# Reshaping a minibinder for a bacterial molybdenum cofactor carrier

The target is a bacterial molybdenum cofactor carrier, or possibly one domain of it. The site centres on a helix where exposed leucines sit among polar and charged side chains.

Target sequence: MASKKKTNCQPSCLGLRCIVSGGQTGVDQAALDVAIELGISHGGWCPKGRISEAGRIDSKYRLSEMPTPDYAARTQRNVLDSDGTLILYQHRLQGGTALTWRYAQLLDKPRLRVRIDQTIAYSEIVEWILKHKIGVLNVAGPRASSDPQLYQRARSTLLKLLRTSPGLFS

The starting minibinder, 71 residues in three helices and their loops: NEEENLTPEEREERRRFYRKIRERFVKFLATPEDDDDPEVLKFKKEAIKKLDSSDEEAVELLLKLLTEFYQ

Backbone model:
């Protein structure tokens, strides 16, 4: 569950109150790191034991533990407890990222998928966030082991998205 | 136990939520999509056969099956 503490959100944060993820390496942690860097509140559900591909999730990430270590359970909860899910991926949806995509569809939650290994239509992301009045944004995507450039691409994408005034993408 | 003390209104809201989600699952399972290969079509056929319980139980089962399919 996302924290309700006061945030130092900058005007170019698209009205976001909180960024959440599951705390996994790769896209999940890129999203949390960007939120911390920009002063946006962050949160989300992680597996019991704060497990990730790289071991115990760093305590700087203020995540709530599920009662189970099951990755799928915390994924479902993050979809349900957010206003919408943004998926950042490369090549094609597969594995847990594809599962997240279907959870959002079937649980009737706003969703958008963006390939970050090609030119990104930032205006489409901005329009989607504003259209659905997303305050709590769930960010999902592959883990770092899928591609050594994944984390940095996800981080760069989110920084550009969240630092730039919406009108500058036109 | 594990059951929460829900008000009548909260119980009704929960029932509506699960009914809505079950309906979305049924539509998904009954509707071929443009990226459905034979394995996906088989999954859809088999999963829809398991929809003979309460809305909440059906949704929990279907989420479990979906999870196993994508692993």
């Amino acid at each position: 569950m996302a924290s309700k503490k006061k945030t130092n959100c900058q005007p170019s944060c698209l009205g976001l109150r909180c960024i959440v993820s599951g705390g996994q390496t790769g896209v999940d942690q890129a999203a949390l790191d960007v939120a911390i860097e920009l002063g946006i509140s962050h949160g989300g559900w992680c597996p019991k034991g704060r497990i990730s591909e790289a071991g115990r999730i760093d305590s700087k990430y203020r995540l709530s533990e599920m009662p189970t270590p099951d990755y799928a359970a915390r994924t479902q909860r993050n979809v349900l407890d957010s206003d919408g899910t943004l998926i950042l991926y490369q090549h094609r949806l597969q594995g847990g990222t594809a599962l997240t995509w279907r959870y959002a569809q079937l649980l009737d939650k706003p969703r958008l998928r963006v390939r970050i290994d090609q030119t990104i239509a930032y205006s489409e992301i901005v329009e989607w966030i504003l259209k659905h009045k997303i305050g709590v944004l769930n960010v999902a995507g592959p883990r770092a082991s899928s591609d050594p450039q994944l984390y940095q691409r996800a981080r760069s994408t989110l920084l550009k998205l969240l630092r730039t005034s919406p009108g500058l993408f036109s | 136990n594990e059951e929460e003390n829900l008000t009548p209104e909260e119980r009704e809201e929960r029932r509506r939520f699960y009914r809505k989600i079950r309906e979305r699952f049924v539509k998904f399972l009954a509707t071929p999509e443009d990226d459905d290969d034979p394995e996906v079509l088989k999954f859809k056929k088999e999963a829809i056969k398991k929809l003979d319980s309460s809305d909440e139980e059906a949704v929990e089962l279907l989420l479990k099956l979906l999870t196993e399919f994508y692993q």

Every statement about binding here rests on a prediction, and structures and outcomes alike are computed rather than measured.

At the start, the binder's first helix lays F17, I21, F25 and F28 across target L80, L107, L106 and R102, while its K20 and R24 form salt bridges with target D108. In the following loop, binder E33 pairs with target R102. The third helix sets L63, L66, T67 and Y70 against a target patch of A72, A98, L99, R102 and Y103. Each mutant is made from the best design so far, called the parent, and all substitutions are in the binder.

Mutant 1. With I21S/R24E/L66I/Y70V, the binder is predicted to bind the target far less tightly. No reliable bound structure emerges, so the old contacts are the only guide. Serine and valine offer less surface to target L107 and L99, and glutamate puts a negative charge where arginine paired with target D108. Any of these could contribute.

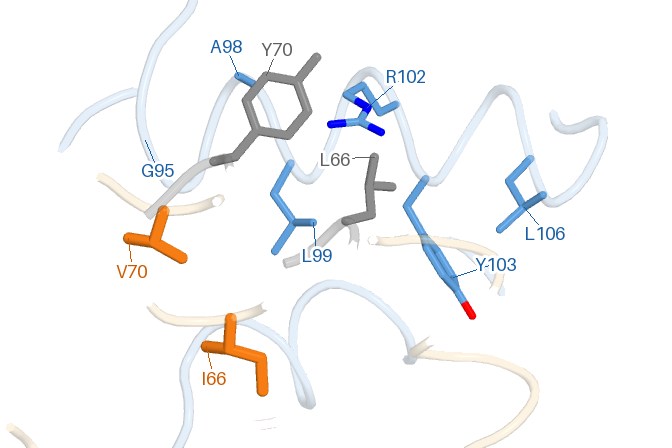
Y70V and L66I near target L99, R102 and Y103, with old side chains in gray, new ones in orange and target residues in blue. The close-ups each come from a single predicted structure, whose polar contacts are dashed; some don't hold up in repeat predictions, and the text doesn't count them.

Mutant 2. According to the prediction, K20Q/L66H makes the binder much worse at holding the target. Its placement becomes uncertain. Glutamine cannot keep the salt bridge to target D108, and a polar histidine may be a poor substitute for the leucine nestled against target L99, R102 and Y103.

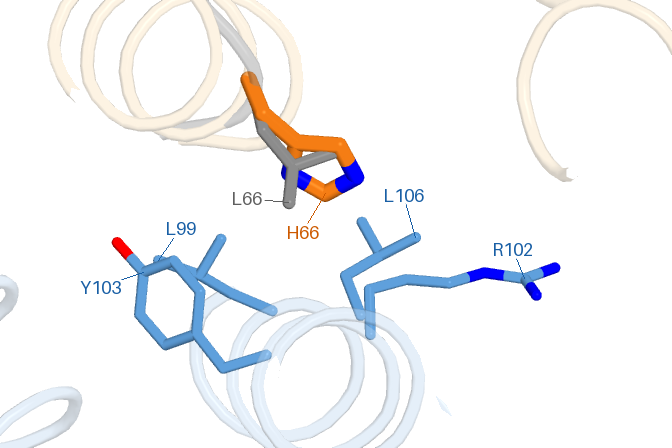
L66H, overlaid on the parent's pose, with target L99, R102, Y103 and L106.

Mutant 3. For the R24G/T67F mutant, the computed strength of binding shrinks sharply, leaving no dependable pose. Glycine gives up the salt bridge to target D108 and tends to loosen helices. Phenylalanine lacks the hydroxyl with which threonine can hydrogen-bond to target Y103, and may crowd target A72.

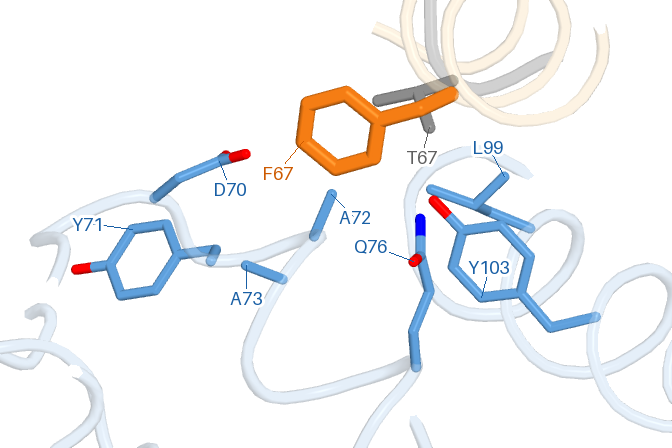
T67F, overlaid on the parent's pose, near target A72, Q76, L99 and Y103.

Mutant 4. With K20Y/R24H/L66I/Y70K, modelled binding is far weaker, and the binder finds no clear position. Both of its positively charged partners for target D108 are replaced, as is the aromatic ring covering target A98, L99 and R102. The effects cannot be separated.

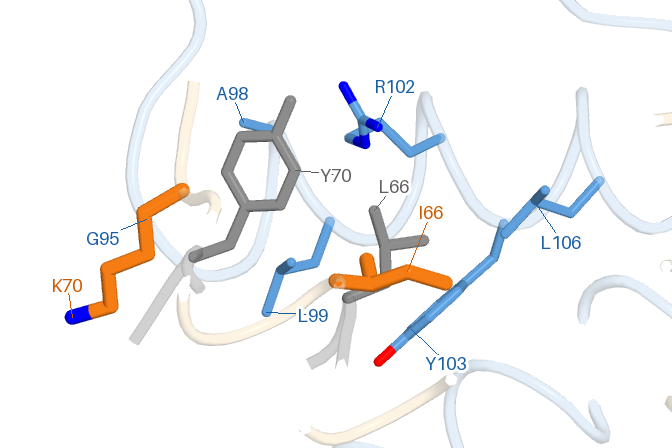
L66I and Y70K with target A98, L99, R102 and Y103.

Mutant 5. D35I/T67E makes the binder much worse at holding the target, according to the prediction. In the parent, binder D35 only grazes target R102, while binder T67 sits against target A72 and L99. A longer, charged side chain may fit badly in this arrangement, but there is no trustworthy structure to check.

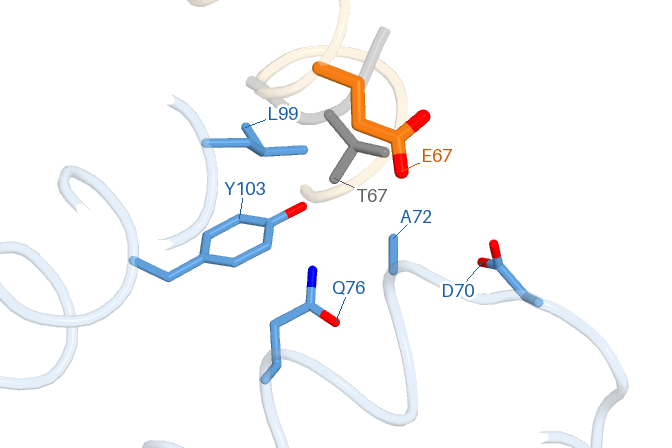
T67E with target D70, A72, L99 and Y103.

Mutant 6. For R24T/T67L, the expected strength of binding falls steeply, and the complex is unresolved. Threonine cannot form arginine's salt bridge with target D108, and leucine's side chain cannot hydrogen-bond to target Y103. Either loss might matter. The starting design remains the parent.

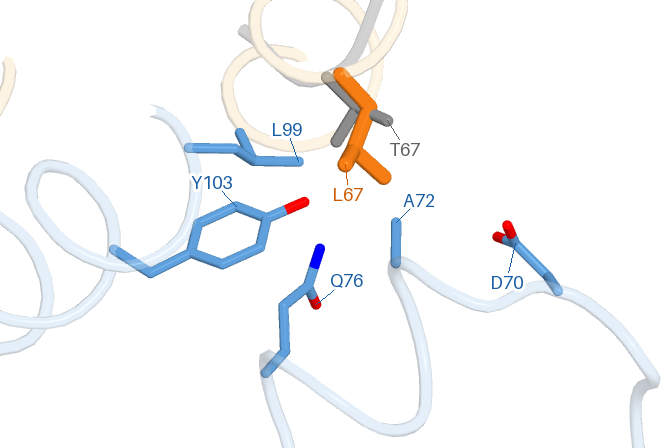
T67L, overlaid on the parent's pose, with target A72, L99 and Y103.

Mutant 7. With I21L/V40F, the binder is predicted to bind more tightly. Binder L21 keeps the contact with target L107, and F40, on the second helix, reaches target R102 where valine had no steady contact. Binder F28 and E33 pick up target Q105, while binder K20 lets go of target D108. The added packing plausibly outweighs that loss, though neither substitution is tested alone. This becomes the parent.

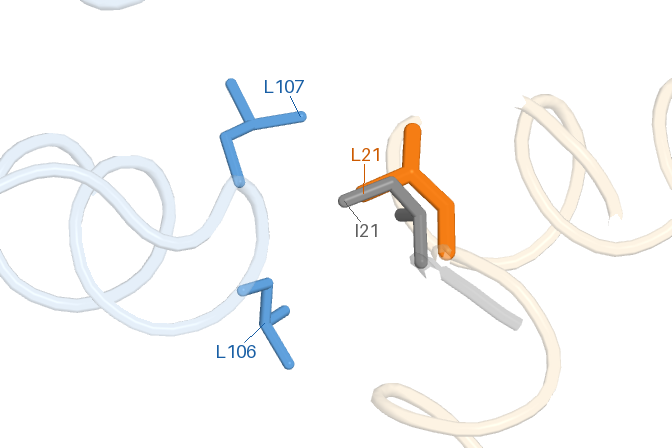
I21L beside target L106 and L107.

Mutant 8. According to the prediction, E33N/F40K leaves the binder far worse at holding the target, with no settled pose. Binder E33 had a salt bridge to target R102 and a hydrogen bond to target Q105. Removing its charge while trading the F40 ring for a positive lysine probably makes the binder inhospitable to that arginine.

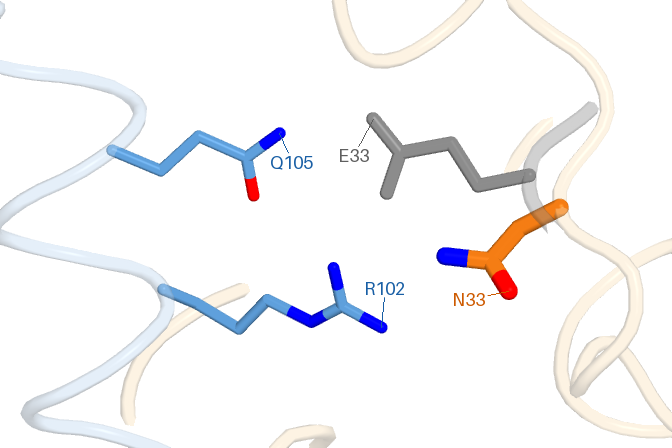
E33N, overlaid on the parent's pose, with target R102 and Q105.

Mutant 9. For F17Y/L21V/D36N/F40I, predicted binding weakens greatly, and the new contacts cannot be read. Binder F17 only brushed target L80. Likelier causes are the smaller side chains facing target L107 and R102, and the removal of the charge that paired binder D36 with target R102.

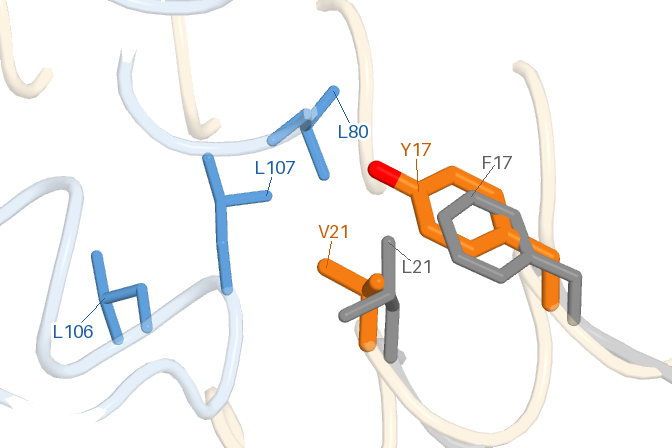
L21V and F17Y, overlaid on the parent's pose, with target L80, L106 and L107.

Mutant 10. With L21I/F40V/D52N/D55E, the binder is expected to bind far less tightly. The first two substitutions undo mutant 7, removing the ring against target R102. Binder D52 and D55 had no lasting contact with the target, so contacts do not fully explain why this mutant lacks a convincing pose.

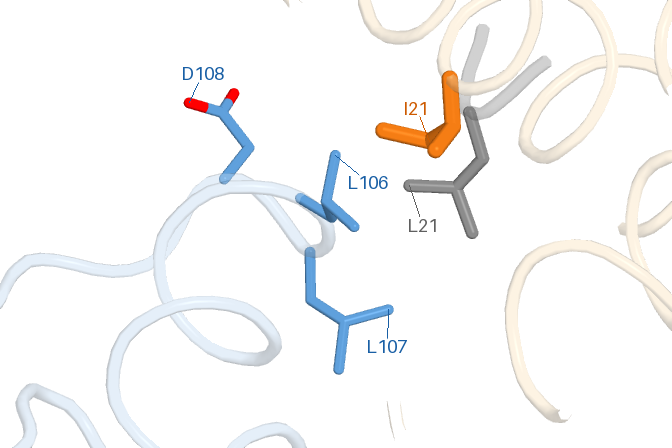
L21I, overlaid on the parent's pose, with target L106, L107 and D108.

Mutant 11. According to the prediction, F28M makes the binder better at holding the target. Methionine keeps the ring's contacts with target Q105 and L106 but leaves R102. Binder F17 gains target L107, binder L21 gains target L106, and binder R24 moves its hydrogen bond from the target backbone at Q105 to L106. A slimmer, flexible side chain seems to let the first helix settle onto the leucine pair. F28M is carried forward.

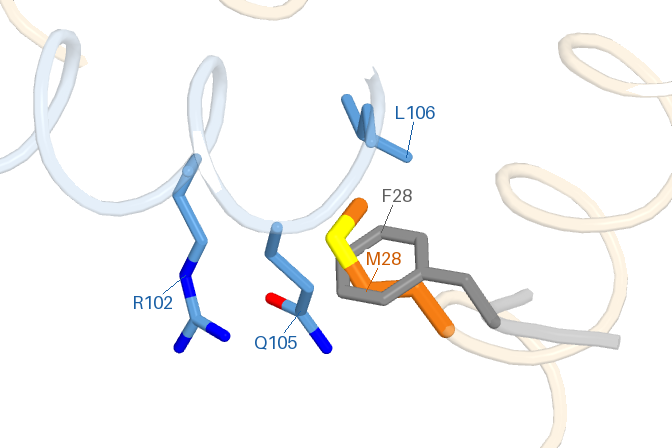
F28M with target R102, Q105 and L106.

Mutant 12. For D35I/T67E, the same pair as in mutant 5, the computed strength of binding grows. Binder E67 keeps threonine's contacts with target A72, L99 and Y103, despite the like charge of target D70 nearby. Binder position 35 loses a salt bridge to target R113, but the pose shifts and binder D34 pairs with both R102 and R113 of the target. Binder M28 reaches R102 too, while F17 and R24 lose some contacts. The three substitutions adopted since mutant 5 apparently let the binder accommodate this pair, and the mutant becomes the parent.

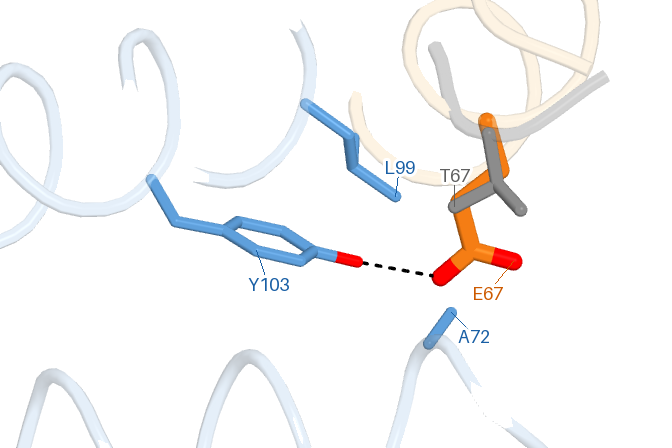
T67E with target A72, L99 and Y103.

Mutant 13. With E33D, the binder is modelled to bind far less tightly. Neither side chain touches the target steadily, so the effect looks indirect. Binder D34 loses both salt bridges and binder M28 leaves target R102. New contacts from binder I35 to target R113 and binder Y70 to target R102 seem not to compensate.

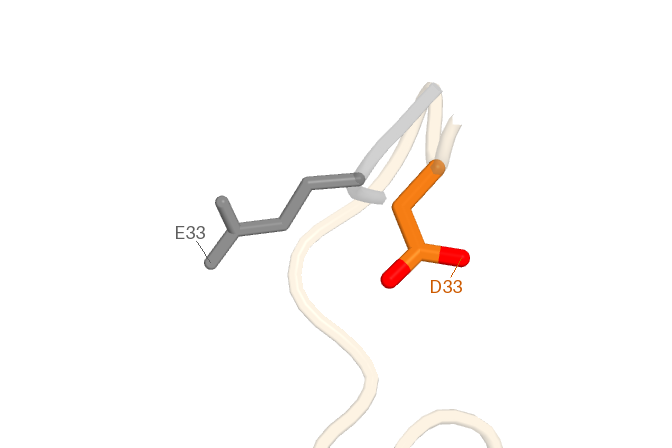
E33D, with no target residue close enough to be drawn.

Mutant 14. According to the prediction, R24N/L61E makes the binder worse at holding the target. Binder N24 stays against target L106 and adds a hydrogen bond to its backbone, while position 61 remains off the interface. Binder D34 loses target R102 and binder D36 loses target Y89, though other contacts form. A charge at position 61 might disturb the binder's own helix packing, but the contacts leave the cause open.

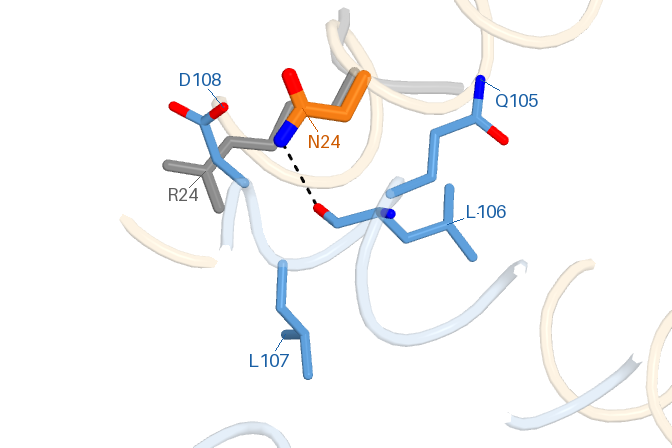
R24N with target Q105, L106, L107 and D108.

Mutant 15. For T7S/R24N/E33D/D34P, the predicted strength of binding grows. The pose shifts, and binder D33 now forms salt bridges with target R102 and R111 and a hydrogen bond with target W101. Binder P34 gives up aspartate's bridges and binder D36 leaves target Y89 and L93, but binder I35 settles onto target L93 and W101. Binder N24 again bonds to the backbone of target L106, and S7 makes no steady contact. Proline may stiffen the loop into a shape that suits D33, which fared badly alone, but no substitution can be singled out. All four are kept.

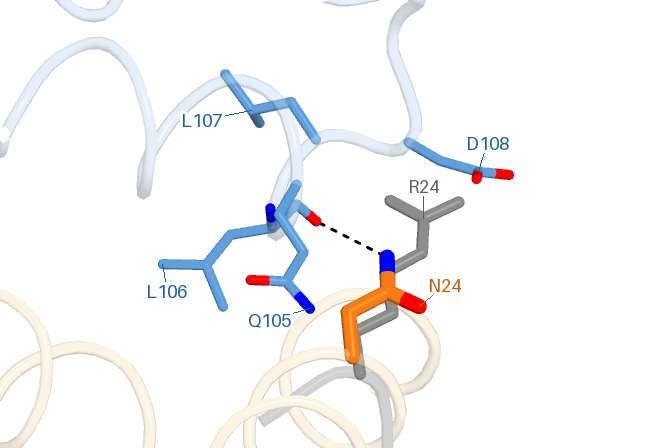
R24N beside target residues Q105 to D108.

Mutant 15 is the best design overall, with a confidently modelled interface and far stronger predicted binding than the start. It carries T7S/I21L/R24N/F28M/E33D/D34P/D35I/V40F/T67E.

Final sequence: NEEENLSPEEREERRRFYRKLRENFVKMLATPDPIDDPEFLKFKKEAIKKLDSSDEEAVELLLKLLEEFYQ

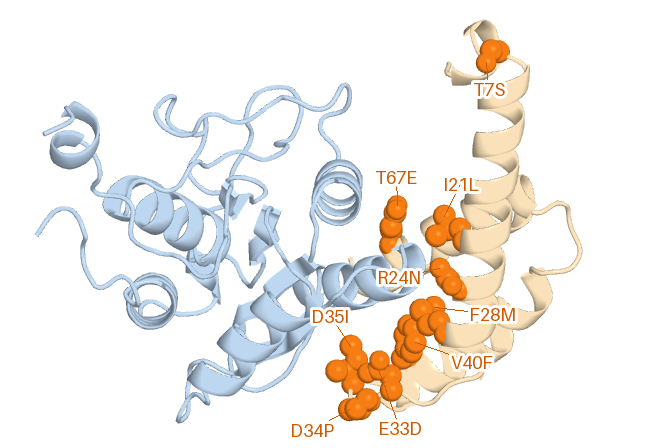
The final complex, with the target in pale blue, the binder in pale orange and side chains that differ from the start as orange spheres.

Against this target, the predictions favor hydrophobic cover for target L106 and L107, supplied by binder F17, L21, F25 and a flexible M28, with N24 bonding to the target backbone. They favor surrounding target R102 with acids (binder D33 and D36) and aromatic rings (binder F40 and Y70), while nonpolar binder I35 rests on target L93 and W101. Over target L99, they favor binder L66 and Y70, plus a side chain at 67 that can hydrogen-bond to target Y103.

They disfavor mutants that shrink these hydrophobic contacts, put lysine near target R102 or strip that arginine of acidic partners, although most of this evidence comes from combined substitutions. They also argue against judging a substitution in only one setting, since D35I/T67E lowers predicted binding in one parent and raises it in another.